Mutations in a minibinder against UPF0237 protein ENS81_09450

The target is the bacterial UPF0237 protein ENS81_09450.

Target sequence: MPERVILTAVGQNRPGVLAEITAAIAKLQGNVLDISQKMMQNYFNLIMLVDISGAKADFARFKAKLEATGAKGGYAVSVQHEEVFHYMHRV

Starting binder sequence: SNLEAVLEFYEENFPSHLDLVRRHFRKMVARAEADGVADSDERLIPHMARFIRELYAELRRRHQ

Computed backbone of the complex, before any changes:
């Protein structure tokens, strides 16, 4: 069965944050299905839908790795199973 | 305002949970105002992170 997560990130607006997050996802073989971003003058908000069905990690490990990437990069990352949203529209 | 645009962003991404998004966002704004944090100030980031954590925690509780 497909397993999907919502990744939310918020932090100081600086070059390379999206590249860092997507590189960390790719390293775990997650597949980014959708990206929403709201950039402000001094900070960003990022929400991503990621398919982890084929990933090298279960949910707990994927969550821990991405949240650690955020901590090292100076931004906050939160990961949650898509299923808790129930009514999330895709596209 | 920047905060209005951010609220709209979260509403667009969680359309089935507008009441929760709005309640937690209003709490975040009130805390930021109490701290004297301006709408576009990067010091808003910890308040935003708390907003996200609280929203997700409530969604998890309701999912169970």
């Amino acid at each position: 069965m497909p397993e999907r997560v919502i990744l939310t990130a918020v932090g100081q607006n600086r070059p390379g944050v999206l590249a860092e997050i997507t590189a960390a996802i790719a390293k775990l073989q997650g597949n980014v299905l959708d990206i929403s971003q709201k950039m402000m003058q001094n900070y960003f908000n990022l929400i991503m839908l990621v398919d982890i069905s084929g990933a090298k990690a279960d949910f707990a490990r994927f969550k821990a790795k991405l949240e650690a990437t955020g901590a090292k990069g100076g931004y906050a990352v939160s990961v949650q199973h898509e299923e808790v949203f129930h009514y999330m529209h895709r596209v | 305002s920047n905060l209005e645009a951010v609220l709209e962003f979260y509403e667009e991404n969680f359309p089935s949970h507008l009441d929760l998004v709005r309640r937690h966002f209003r709490k975040m704004v009130a805390r930021a105002e109490a701290d004297g944090v301006a709408d576009s100030d990067e010091r808003l980031i910890p308040h935003m992170a708390r907003f996200i954590r609280e929203l997700y925690a409530e969604l998890r509780r309701r999912h169970q």

All structures and binding outcomes here are computational predictions, and none has been measured.

1. In silico, the S16F mutant's affinity is on par with the starting design's. The binder's loop residue Ser16 has no lasting contact, whereas phenylalanine reaches the target's His89. That contact brings no evident benefit, and the starting design remains the running best.

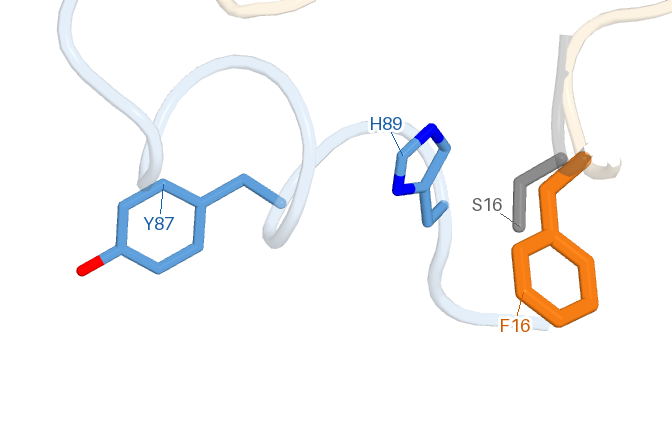
S16F near target Tyr87 and His89, with the old side chain gray, the new one orange and target residues blue. Throughout, dashed lines are the polar contacts of just the one model drawn; the text follows the consensus of the predictions, so the two can differ.

2. Once Y56L is introduced, the predicted interaction is about as strong as before. In the binder's third helix, Tyr56 hydrogen-bonds to target Thr8 and touches target Ser78, Gln80 and Phe85. Leucine retains only Gln80, though new backbone hydrogen bonds from binder Ser40 and Asp41 to target Tyr43 may compensate. Tyrosine stays.

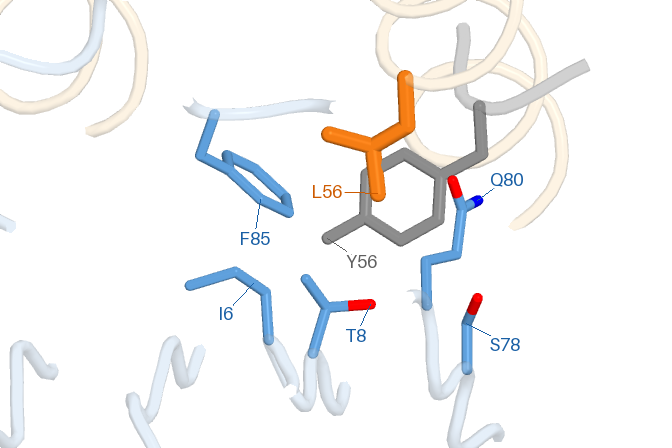
Y56L with target Ile6, Thr8, Ser78, Gln80 and Phe85.

3. Swapped into the running best, Y10I severely impairs predicted binding. Tyr10, in the binder's first helix, lies against the target's strand residues Asn45 and Ile47 and hydrogen-bonds to Asn45. With isoleucine, the binder cannot be placed reliably, suggesting that the ring's reach, its hydroxyl or both are needed. The mutation is dropped.

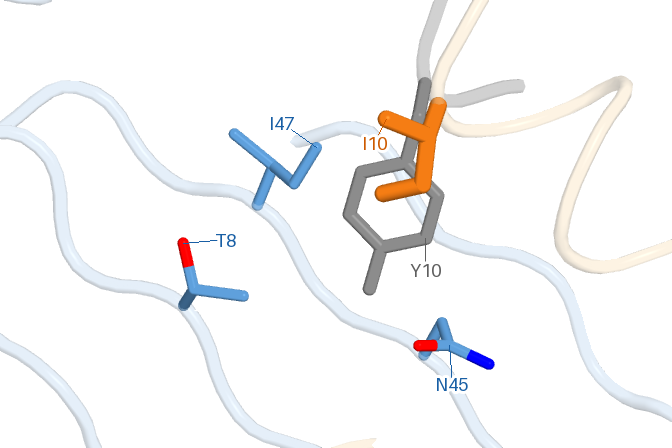
Y10I with target Thr8, Asn45 and Ile47.

4. Relative to the running best, S40D is predicted to favor complex formation. Both residues hydrogen-bond to target Asn42 through the binder's loop backbone, so the benefit may be indirect, perhaps through loop shape. Binder Phe9 gains contact with target Leu46, and binder Glu42 settles against target Gln12 and Asn42, while binder Val6 leaves target Met40. S40D is carried forward.

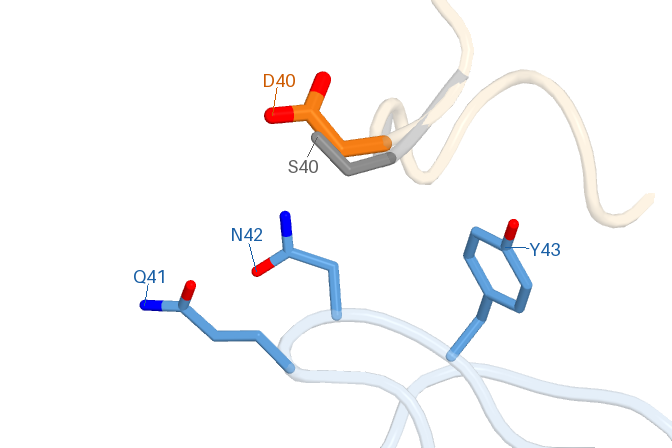
S40D beside target Gln41, Asn42 and Tyr43.

5. The D41W mutant's computed affinity declines relative to the running best. The binder's loop residue Asp41 only grazes target Tyr43. Tryptophan makes fuller contact, but backbone hydrogen bonds from binder Asp39 to target Tyr43 and binder Asp40 to target Asn42 disappear. The bulky ring probably distorts the loop, and aspartate stays.

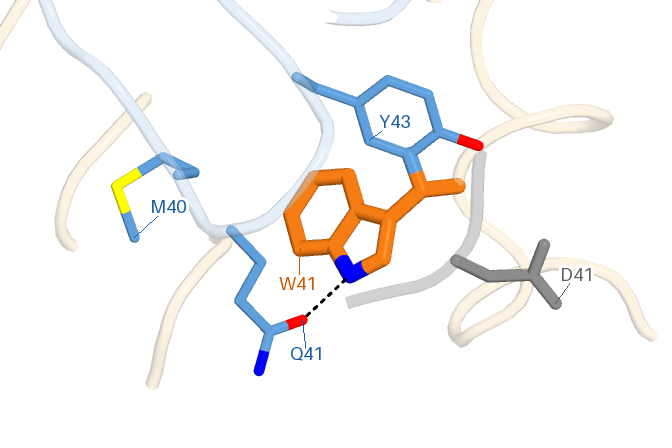
D41W near target Met40, Gln41 and Tyr43.

6. Once N13H enters the binder's first helix, the modelled interaction strengthens. Histidine, like asparagine, hydrogen-bonds to target Ser36 and touches target Ile47. Binder Ser16 gains contact with target Met88, but other contacts lapse, including binder His17's hydrogen bond to the backbone of target Phe85. These changes do not clearly explain the gain. N13H joins the running best.

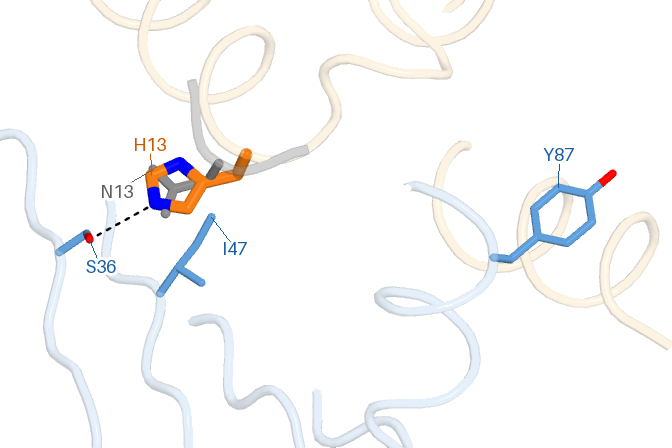
N13H with target Ser36, Ile47 and Tyr87.

7. Swapped into the running best, E42T boosts predicted binding. Early in the binder's third helix, glutamate's hydrogen bond to target Gln12 gives way to threonine nestling against target Gln12 and Asn42. A compact side chain may fit better here. Binder His17 also recovers its hydrogen bond, and binder Tyr10 reaches target Thr8. E42T is kept.

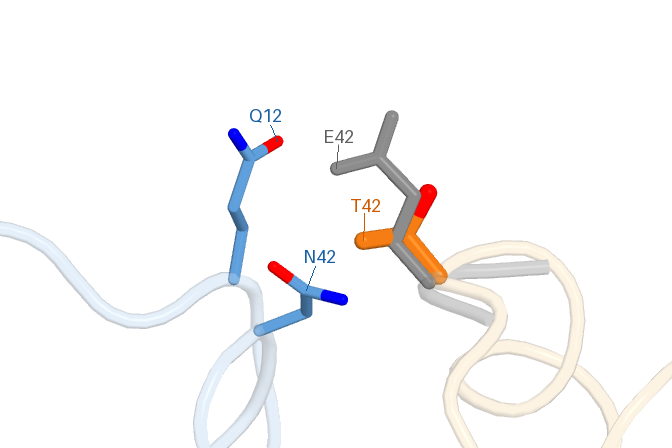
E42T beside target Gln12 and Asn42.

8. Relative to the running best, F14N is predicted to strongly disfavor complex formation. The binder's loop residue Phe14 rests against target Phe85 and Tyr87, while asparagine finds no stable partner. A small polar amide apparently cannot replace a ring on this aromatic patch, so phenylalanine stays.

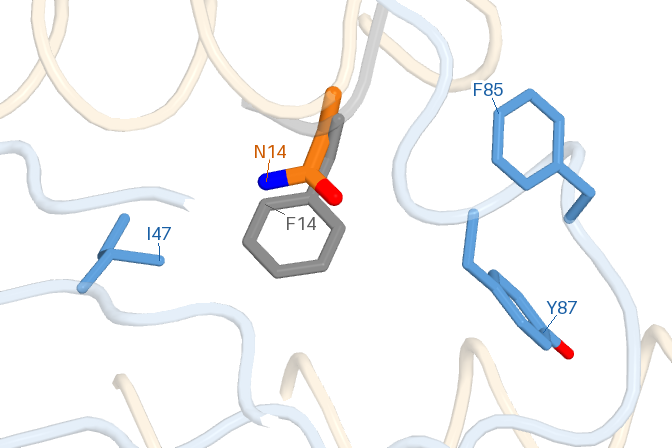
F14N with target Ile47, Phe85 and Tyr87.

9. In silico, the D40N mutant's affinity roughly matches the running best's. Asparagine preserves the binder loop's backbone hydrogen bond to target Asn42. It resembles aspartate in shape but is neutral, so the earlier gain over serine probably does not depend on negative charge. Aspartate is retained.

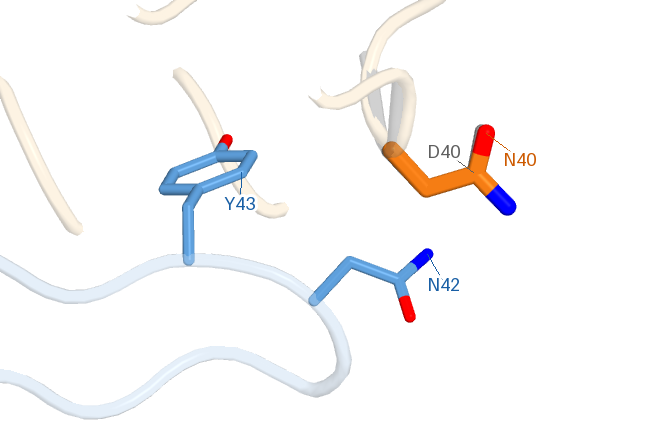
D40N beside target Asn42 and Tyr43.

10. With Y56S introduced, the predicted interaction holds at about the same strength. Serine gives up tyrosine's contacts with target Thr8 and Ser78, but hydrogen-bonds to target Gln80 and still touches target Phe85. Together with Y56L, this suggests that a well-connected residue can still be replaceable. The running best is unchanged.

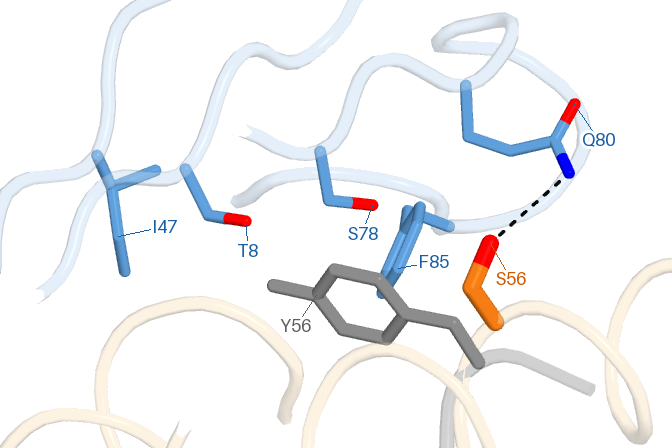
Y56S with target Thr8, Ile47, Ser78, Gln80 and Phe85.

11. Placed in the running best, F9N greatly impairs modelled binding. From the binder's first helix, Phe9 spans target strand residues Ser36 to Lys38 and Asn45 to Ile47. Asparagine hydrogen-bonds to target Ser36 and Asn45 but covers less of this surface, and binder His13 loses its own bond to Ser36. The new bonds seem a poor exchange for the ring's broad coverage, and F9N is dropped.

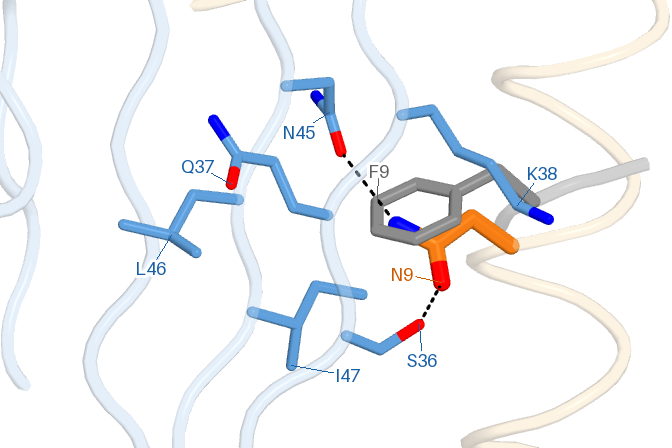
F9N with target Ser36, Gln37, Lys38, Asn45, Leu46 and Ile47.

12. Compared with the running best, H17S is expected to leave complex formation essentially unaffected. The binder's loop residue His17 hydrogen-bonds to the backbone of target Phe85, whereas the shorter serine makes no persistent contact. That bond may be dispensable, or offset by a new one from binder His63 to the backbone of target Glu83. Histidine stays.

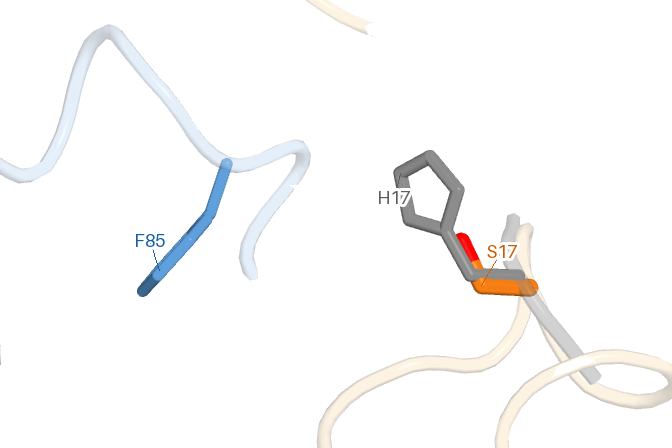
H17S near target Phe85.

13. The M48Y mutant's computed affinity falls far below the running best's. Met48, in the binder's third helix, sits against target Val10 and Tyr43. Tyrosine keeps these partners and adds a hydrogen bond to Tyr43, yet binder Ala5, Phe9 and His17 lose contacts. The rigid ring may fit poorly where flexible methionine adapts, and it is not adopted.

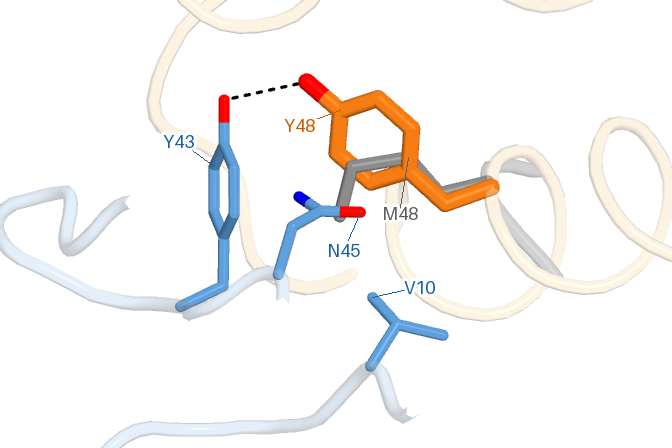
M48Y with target Val10, Tyr43 and Asn45.

14. Once D41W is introduced again, now alongside N13H and E42T, the predicted interaction weakens sharply. Where aspartate only brushes target Tyr43, tryptophan leans on it and forms a backbone hydrogen bond to it. However, binder Asp39 again loses its bond to that residue, consistent with a distorted loop. The mutation is discarded.

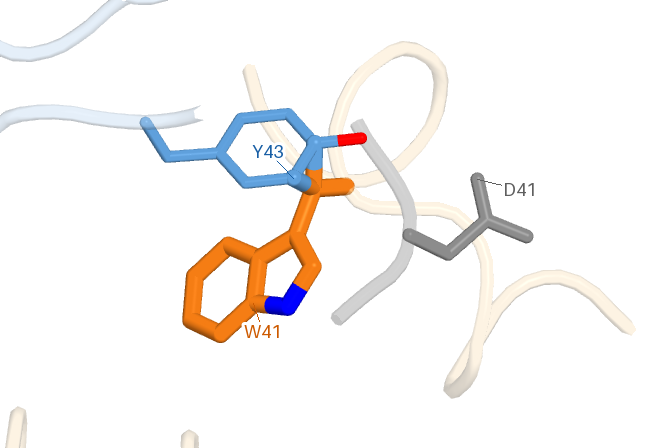
D41W beside target Tyr43.

15. Swapped into the running best, T42K severely impairs predicted binding. Lysine loses threonine's contacts with target Gln12 and Asn42 and finds no steady replacement. The binder shifts, and its Phe9 and Tyr10 lose some strand contacts. Since glutamate is also long yet held a contact here, the positive charge may be part of the problem. Threonine stays.

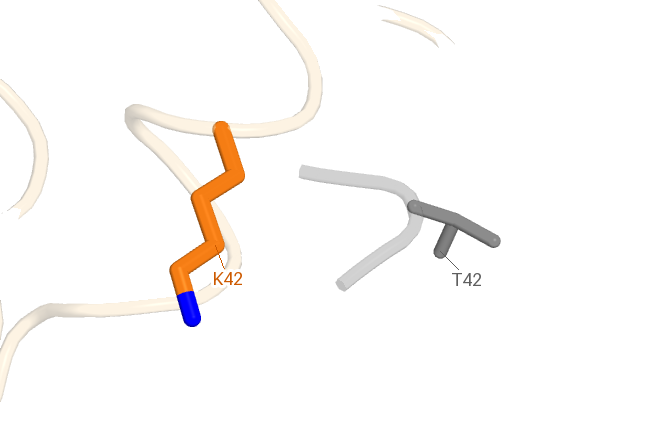
T42K, with the previous binder overlaid on the new pose and no target residue near enough to draw.

16. Relative to the running best, M48S is predicted to strongly disfavor complex formation. Methionine covers target Val10 and Tyr43, but the serine mutant yields no dependable binding arrangement. Serine is probably too small and polar for this hydrophobic spot, and it is set aside.

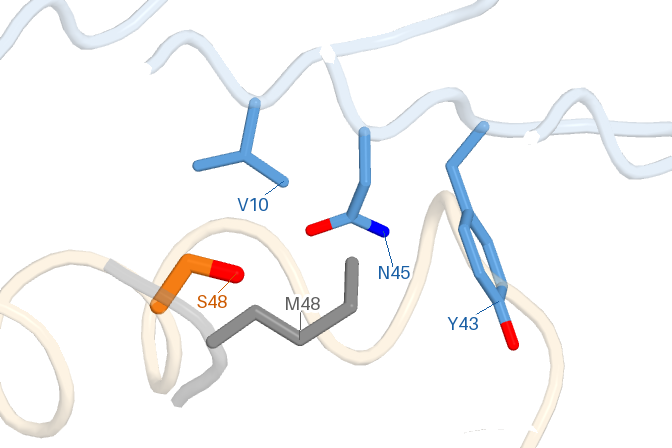
M48S overlaid on the earlier design's pose, with target Val10, Tyr43 and Asn45.

17. In silico, the M48E mutant's affinity drops steeply from the running best's. Again, the binder's placement is too uncertain to assign contacts. Glutamate approaches methionine in length but would bring a charge against target Val10 and Tyr43. The tyrosine, serine and glutamate results together suggest that this site needs both nonpolar character and a suitable shape. Methionine stays.

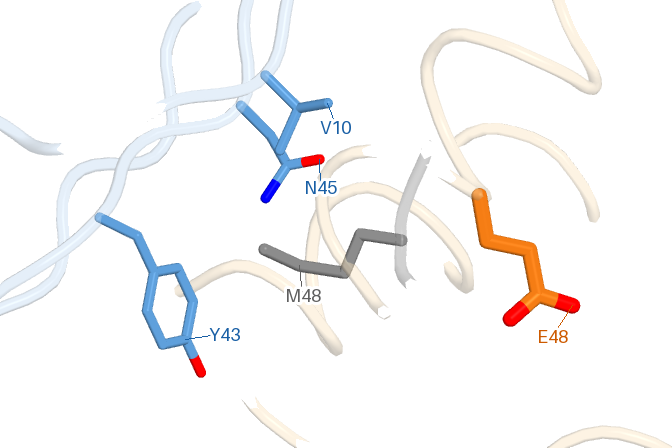
M48E overlaid on the earlier design's pose, with target Val10, Tyr43 and Asn45.

The best design overall combines S40D, N13H and E42T. Its predicted binding is far better than the starting design's, and its interface is modelled with confidence.

Final binder sequence: SNLEAVLEFYEEHFPSHLDLVRRHFRKMVARAEADGVADDDTRLIPHMARFIRELYAELRRRHQ

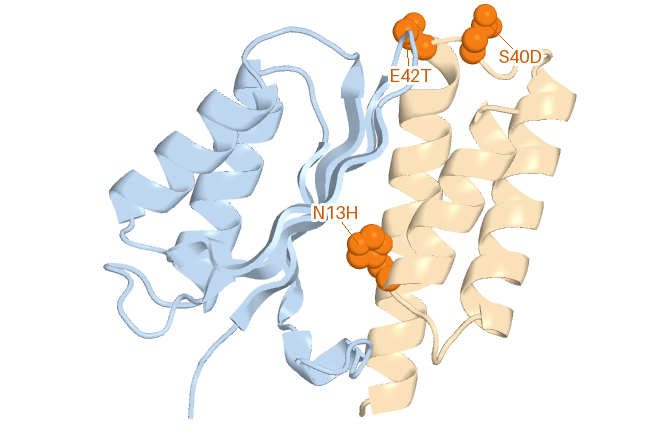
The final complex, with the target pale blue, the binder pale orange and side chains that differ from the start as orange spheres.

For this target, the predictions favor a binder anchored by aromatic and nonpolar side chains. Binder Phe9 and Tyr10 cover the target's strands around Asn45 and Ile47, binder Phe14 meets target Phe85 and Tyr87, and the binder's flexible Met48 fits against target Val10 and Tyr43. Around these anchors, the favored binder residues are histidine at 13, aspartate or asparagine at 40 and compact threonine at 42. Binder positions 16, 17 and 56 tolerate the replacements tried.

The predictions argue against removing the anchoring rings, making binder position 48 small, charged or bulky and rigid, and placing tryptophan at 41 or lysine at 42. They favor preserving the fit of the anchors over adding hydrogen bonds at their expense.